The starting design was an 88-residue minibinder set against a bacterial NIPSNAP domain-containing protein.

Target sequence: MPAQIRIYTINKGELDNFIKHFQEETKPIHEKVGWPVVACWVNRPQNEFIWVRTYEDEADLEAKTKAFREAVAEAGITLGTTVAKMEVRDVEMA

Starting binder: MTKEEFKKIFDKYTKDLEKLDEKQQERAFNFIKEALNELKEKKKKENGGKYVPPSEKEVQFMHFVFFDAGINISIDTTRKIVEEVLSL

The two are predicted to dock like this:
């Protein structure tokens, strides 16, 4: 099962606000569209937020991305806190 | 809008597209293009076919779309890109 690992370096002093926004707004929208967040972690010394979402194939990723985008528009949520750096890694099971 | 037109506009304001690998770039382009086309058509219907600049809410939404697609740019940069794309 392929996945996206998303690694964000959060602006100094904003990590807890980012976690709260993610847990209260971003994660529920994923669940609403059948795209659950697998897990999320924090690396506090480096001010990083790390999380994973999975998909079956490229067509499934496309469908889930569209559904998620539409749910974001409907709910009217915003990005909230900006991030200093973002990395997105496409991975597959070994 | 073609992939080349989109990339030319993006490169004017940011190099963040180049941080993605080729597969990720293609994916991001397709997701963003679809969202922008939908926004453009919606605004066209709402305004009798005339151009109206994007609202702050529309810019915030596209900012989220860019971020989810893997493009980490400011709201101000997002506004400039969206305005230029919608004016085509």
């Amino acid at each position: 099962m392929p996945a996206q690992i998303r690694i964000y370096t959060i602006n100094k002093g904003e990590l807890d606000n980012f976690i709260k926004h993610f847990q209260e707004e971003t994660k529920p929208i994923h669940e609403k569209v059948g795209w659950p967040v697998v897990a999320c972690w924090v690396n506090r010394p480096q001010n990083e937020f790390i999380w994973v979402r999975t998909y079956e194939d490229e067509a499934d990723l496309e469908a889930k991305t569209k559904a998620f985008r539409e749910a974001v528009a409907e709910a009217g949520i915003t990005l909230g806190t900006t991030v200093a750096k973002m990395e997105v890694r496409d991975v597959e099971m070994a | 809008m073609t992939k080349e037109e989109f990339k030319k506009i993006f490169d004017k304001y940011t190099k963040d597209l180049e941080k993605l690998d080729e597969k990720q770039q293609e994916r991001a382009f397709n997701f963003i293009k679809e969202a922008l086309n939908e926004l453009k058509e919606k605004k066209k219907k709402e305004n009798g076919g005339k151009y109206v600049p994007p609202s702050e809410k529309e810019v915030q939404f596209m900012h989220f779309v860019f971020f989810d697609a893997g493009i980490n740019i400011s709201i101000d940069t997002t506004r400039k890109i969206v305005e230029e794309v919608l004016s085509l």

The binder sat mainly on its third and fourth helices. Helix 3 made salt bridges to the target's E58, D90, K66 and R69, while helix 4 laid phenylalanines on a largely hydrophobic surface around target F68, L79 and M86. All structures here were predicted, and every verdict on binding was computed from their interfaces rather than measured.

Round 1 tried R27E+F31Y+E38Q in helix 3. R27 had paired with target E58 and D90, F31 had rested on target E62 and T65, and E38 had bridged target K66 and R69. The combination was predicted to diminish binding sharply. Q38 made no steady contact, and E27 put a negative charge beside target D90, probably turning attraction into repulsion.

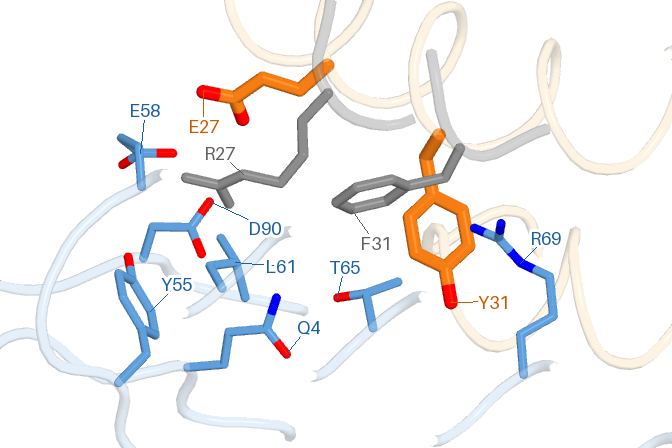
R27E+F31Y near target E58, T65 and D90, with old side chains gray, new ones orange and target residues blue. These views use one predicted model apiece and draw its polar contacts as dashes; the description keeps to bonds found in a majority of the models.

In round 2, F31R+F61L+F67P replaced F31 and two helix 4 rings. F61 had touched target R69 and A73, while F67 had nestled among target Y8, L79, V83 and M86, its backbone hydrogen-bonded to target R6. Expected affinity was greatly reduced. The binder shifted, and P67 retained only target M86. Proline lacks an aromatic ring and distorts helices, which may have outweighed R31's new salt bridge to target E62.

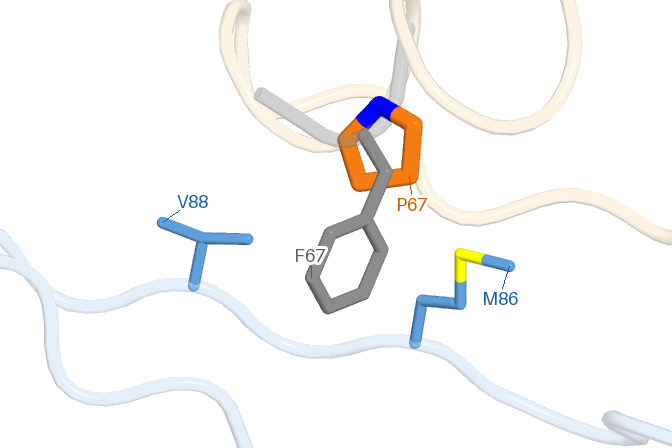
F67P beside target M86 and V88, with the old binder overlaid on the new pose.

Round 3 combined R27K+I71L, changing the arginine between the target's acids and a loop residue that grazed target M86. Predicted binding was essentially unchanged, so the starting design stayed. K27 kept both salt bridges and L71 remained peripheral, suggesting that either positive side chain could serve at 27.

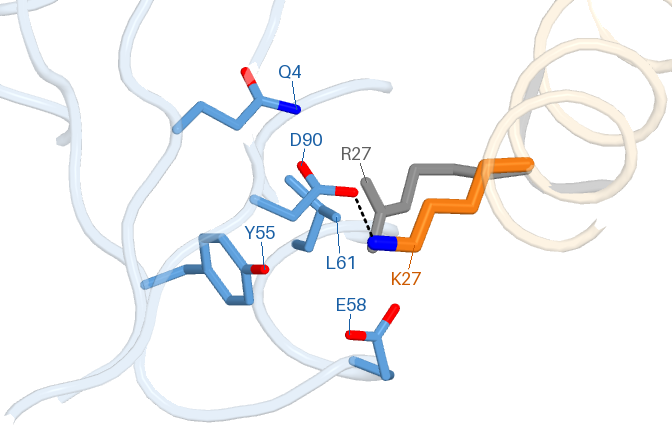
R27K among target E58, L61 and D90.

Round 4 was A35Y+D68W. A35 in helix 3 had leaned on target R69, and D68 in helix 4 had paired with target R53 beside target F68. These swaps were expected to reduce affinity severely. Y35 hydrogen-bonded to target R69 and W68 reached target W51, but the salt bridges from binder positions 38 and 68 disappeared. Extra bulk apparently could not replace charge pairing.

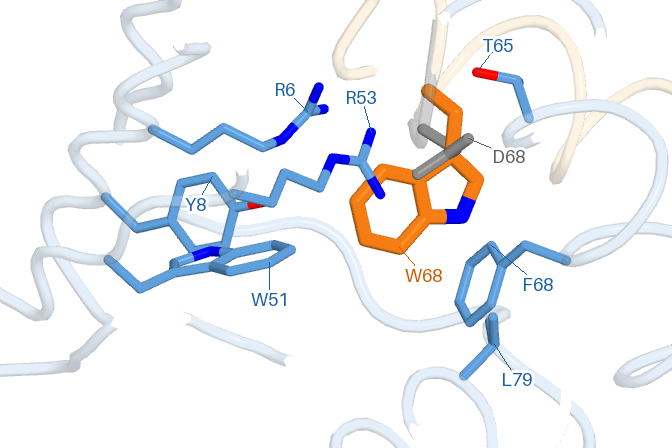
D68W with target R6, W51, R53 and F68.

R27I+F31M, in round 5, altered the arginine bridging target E58 and D90 and the ring on target E62 and T65. Predicted binding diminished steeply. I27 still touched target L61 and M31 touched target T65, but isoleucine cannot pair with acids, a likely source of the loss.

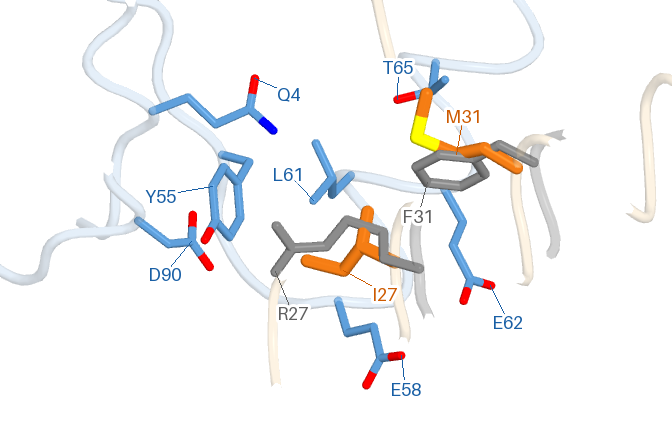
R27I+F31M near target E58, L61, T65 and D90.

Round 6 brought R27N+E38W+F64W, replacing two salt-bridging residues and the helix 4 ring enclosed by target F68, V72, I77, T78 and L79. The set was predicted to diminish binding drastically. The binder could not be placed reliably, leaving no contacts to explain the result.

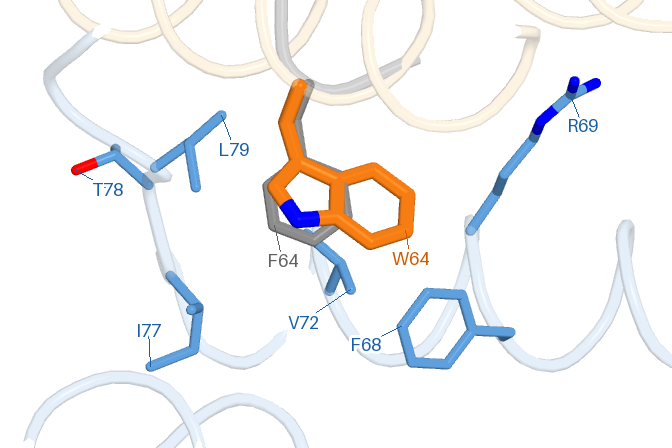
F64W with target F68, V72, I77 and L79.

Round 7 tested F31S+Q60H, where F31 had lain against target E62 and T65, and Q60 in helix 4 against target T78. The pair was predicted to boost binding and became the best design so far. H60 kept its predecessor's contact, S31 only brushed the target, and R27 gained a hydrogen bond to target Y55. A smaller residue may have let helix 3 settle better, though neither swap was tested alone.

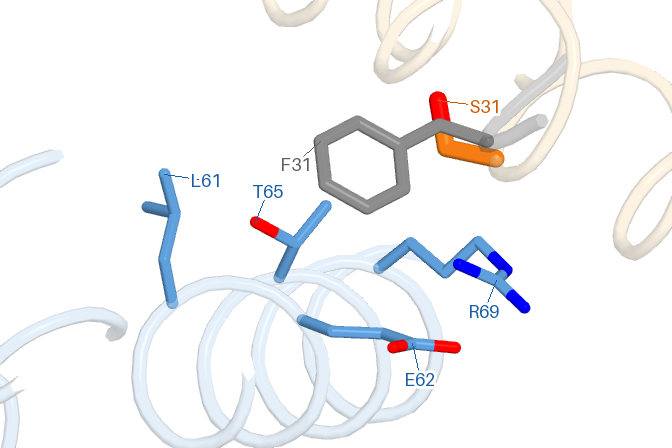
F31S beside target L61, E62, T65 and R69.

Round 8 added K23Y+D68Y+I71R to that design. K23 in helix 3 had paired with target E58, D68 with target R53, and I71 had skimmed target M86. Expected affinity was much reduced. Y23 hydrogen-bonded to target E58 and R71 stayed marginal, while Y68 met target W51 and F68 but lost R53. As in round 4, an aromatic ring seemed a poor substitute for that acid.

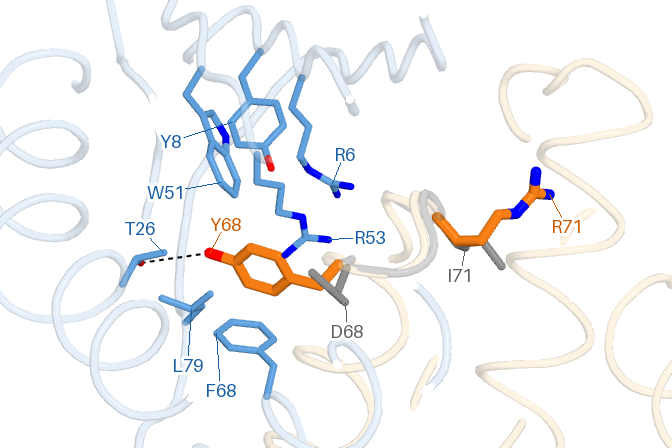
D68Y+I71R with target R6, W51, R53 and F68.

In round 9, A35E+H60L+V65H changed two small residues touching target R69 and the histidine on target T78. Binding was predicted to diminish markedly. H65 still met target R69, but E35 and L60 found no lasting partner, and E34 and E38 lost salt bridges to target R69 and K66, respectively. The swaps plausibly disturbed the fit around this basic patch.

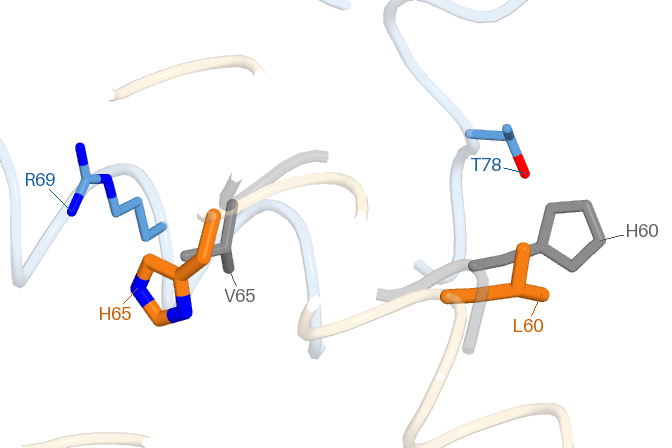
V65H+H60L beside target R69 and T78.

Round 10 tried K23L+K33S+A69Q. Only K23 had held a steady contact, with target E58; the binder's K33 in helix 3 and A69 in helix 4 had none. The trio was expected to enhance affinity, and it was carried forward as the best design so far. L23 gave up the salt bridge, S33 remained free, and Q69 grazed target R6 and T65. Hydrogen bonds appeared elsewhere, from Q24 to target D90, S31 to target R69 and H63 to the backbone of target T81, so the benefit may have been indirect.

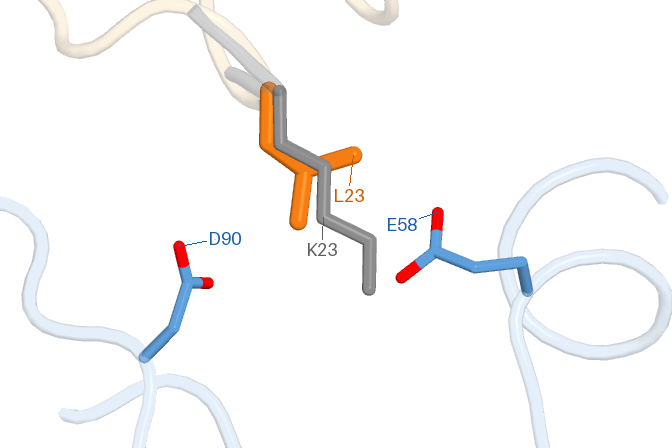
K23L near target E58 and D90.

E34A+D68N, in round 11, removed two acids: E34 in helix 3 had bridged target K66 and R69, and D68 target R53. This was predicted to diminish binding relative to the round 10 design. A34 hardly reached target R69, while N68 kept a hydrogen bond to target R53. Neutral groups probably suited these basic partners less well.

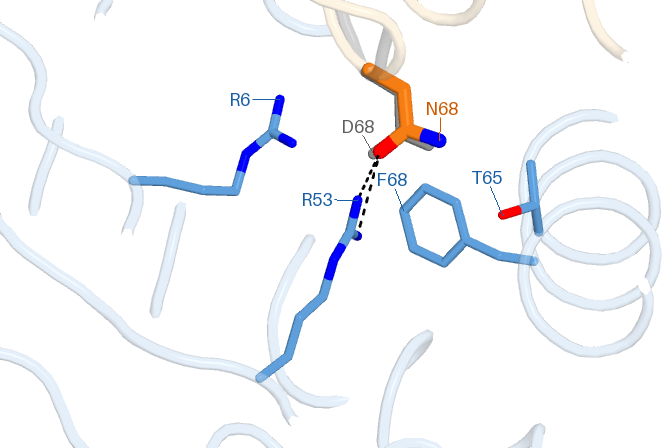
D68N among target R6, R53, T65 and F68.

Round 12 made R27Y+E38K+F67Y. R27 had engaged target Y55, E58, L61 and D90, E38 target K66, and F67 the pocket by target Y8. The swaps were expected to reduce affinity. Y27 made no salt bridges, K38 paired with target E70 but faced the like charge of target K66, and Y67 lost the backbone bond to target R6. Any of these could have contributed.

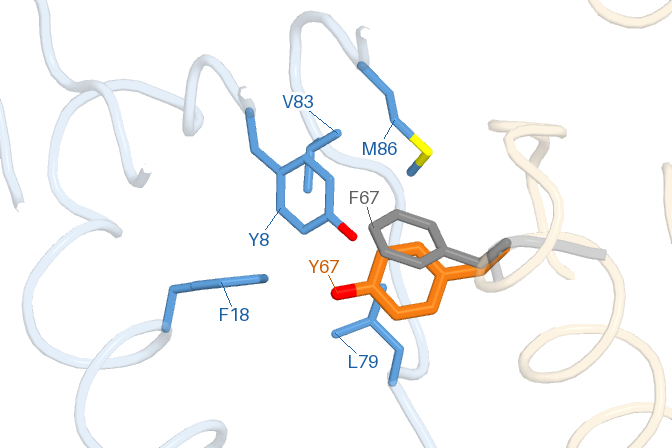
F67Y with target Y8, L79, V83 and M86.

Round 13 was L23F+Q24D+F64G. L23 had been peripheral, Q24 had hydrogen-bonded to target D90 and the target's V88 backbone, and F64 had filled the hollow by target V72 and L79. Predicted binding diminished dramatically, and no trustworthy placement emerged. Stripping away the ring and putting an acid near target D90 were both plausible causes.

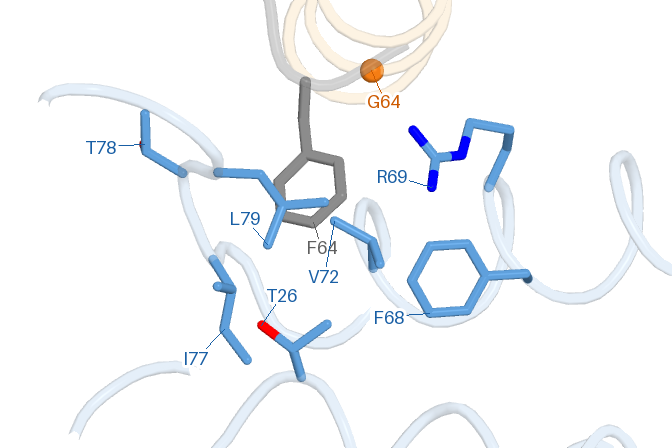
F64G with target F68, V72, I77 and L79.

In round 14, R27N+A35W+D68W replaced the binder's partners for target E58 and D90, for R69, and for R53, respectively. Affinity was expected to be heavily reduced. The binding geometry was too uncertain to read, although losing charged partners on both helices may have mattered.

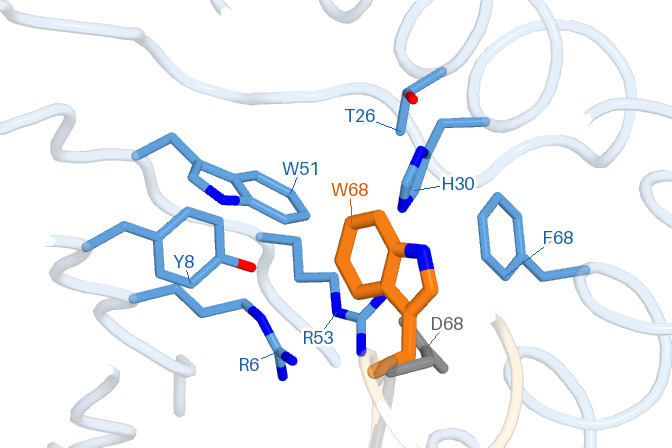
D68W near target R6, W51 and R53, with the variant overlaid on the earlier design's pose.

Round 15 tested F67W+N72L. Both old residues had touched target V83 and M86, with the loop residue N72 also hydrogen-bonding to that valine's backbone. The pair was predicted to diminish binding. W67 stayed in the pocket but lost target V83, and L72 gained contact with target K85 while giving up the hydrogen bond. More hydrophobic surface seemingly did not compensate for those specific contacts.

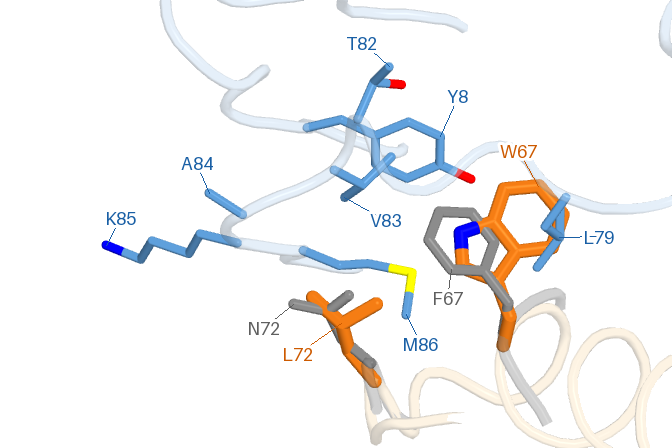
F67W+N72L beside target Y8, V83, K85 and M86.

Round 16 used E34D+F67M, shortening the acid on target K66 and R69 and replacing the ring among target Y8, L79, V83 and M86. A large reduction in affinity was expected. D34 kept both salt bridges, whereas M67 lost target Y8 and V83. That pointed toward an underfilled pocket, without isolating the cause.

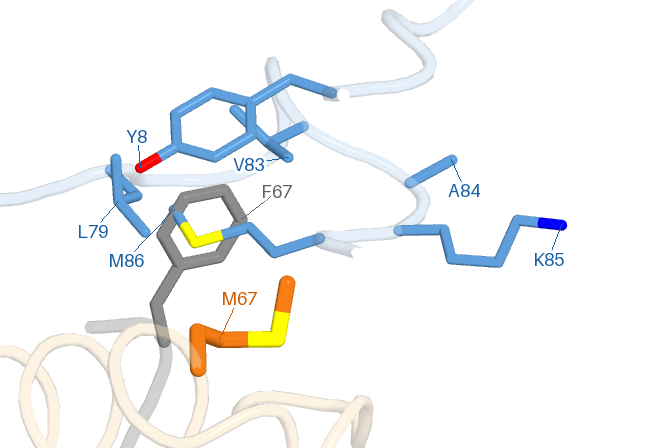
F67M among target Y8, L79, V83 and M86.

R27H+F61V+I73Y followed in round 17. R27 had bridged target E58 and D90, F61 had covered target R69, V72 and A73, and the loop's I73 had grazed target T82. Together they were predicted to diminish binding strongly. H27 hydrogen-bonded to target E58 without either salt bridge, V61 touched only target A73 and G76, and Y73 had no stable partner. Weaker charge pairing and reduced coverage were the likely costs.

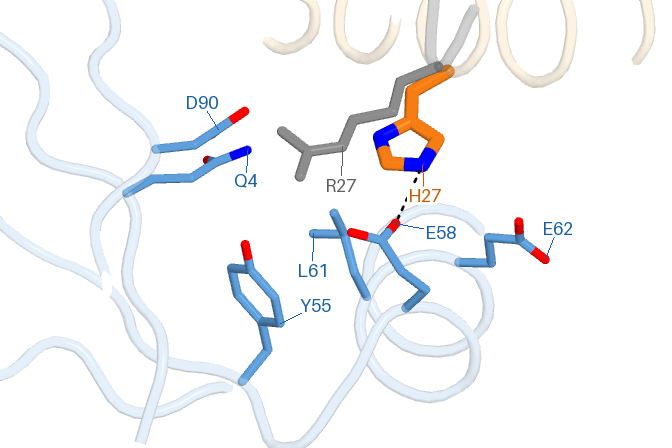
R27H near target Y55, E58, L61 and D90.

Round 18 tried D21H+A35M+F64Y. The binder's loop residue D21 had sat near the like-charged target D90, A35 against target R69, and F64 in its hydrophobic hollow. Expected affinity was reduced. The like-charge contact vanished, M35 stayed on target R69, and Y64 added a hydrogen bond to target T26, but E38 lost target K66 and V65 lost target R69. Crowding by methionine or burial of the hydroxyl may have offset the gains.

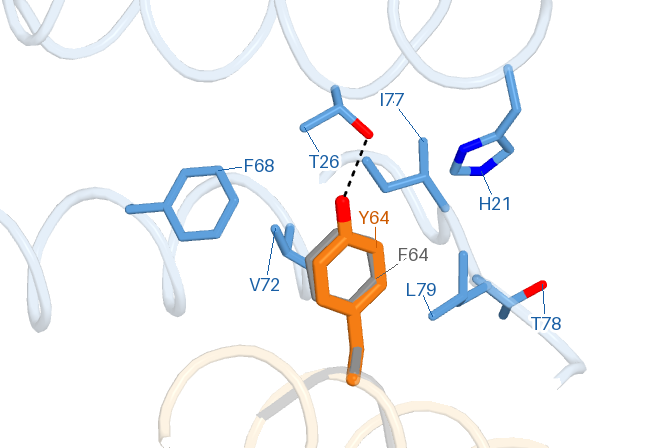
F64Y with target T26, F68, V72 and L79.

In round 19, E38W+N72W replaced the acid paired with target K66 and the asparagine on target V83 and M86. The two swaps were predicted to diminish binding. W38 merely brushed target A73, while W72 kept the backbone hydrogen bond but traded target M86 for L79. A35 and F61 also came off target R69, suggesting that the bulky rings unsettled the fit.

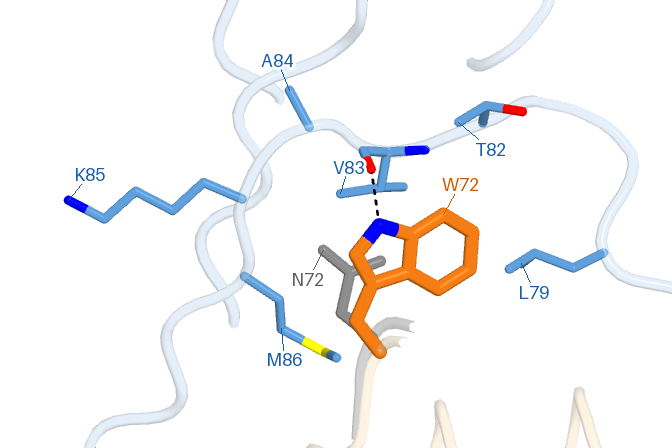
N72W beside target L79, V83 and M86.

The best design overall was the one from round 10, carrying K23L+F31S+K33S+Q60H+A69Q. Together these swaps were predicted to boost binding greatly over the start, with a confidently modelled interface.

Final binder: MTKEEFKKIFDKYTKDLEKLDELQQERAFNSISEALNELKEKKKKENGGKYVPPSEKEVHFMHFVFFDQGINISIDTTRKIVEEVLSL

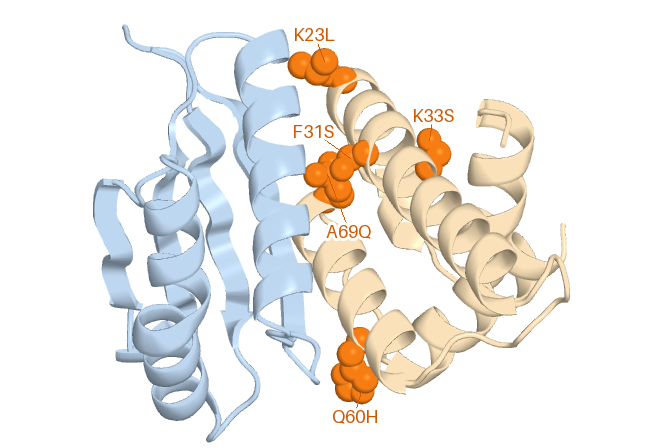
The whole final complex, with the target pale blue, the binder pale orange and side chains that differ from the start as orange spheres.

For this target, the predictions favored a hydrophobic center flanked by matched charges. That meant phenylalanines at binder positions 61, 64 and 67, covering the target from R69 and V72 across L79 to Y8 and M86. Position 27 suited arginine or lysine facing target E58 and D90, position 68 aspartate facing target R53, and positions 34 and 38 acids facing the target's K66 and R69 patch. Q24, H63 and N72 supplied hydrogen bonds to the target's backbone, and small residues at 31 and 35 fitted beside target R69.

Because the swaps always came in groups, these individual preferences remained inferences. Within that limit, the predictions favored adjusting the rim of the interface, and argued against removing the charges at 27 and 68, replacing the helix 4 phenylalanines, or adding bulk at 35, 38 and 68.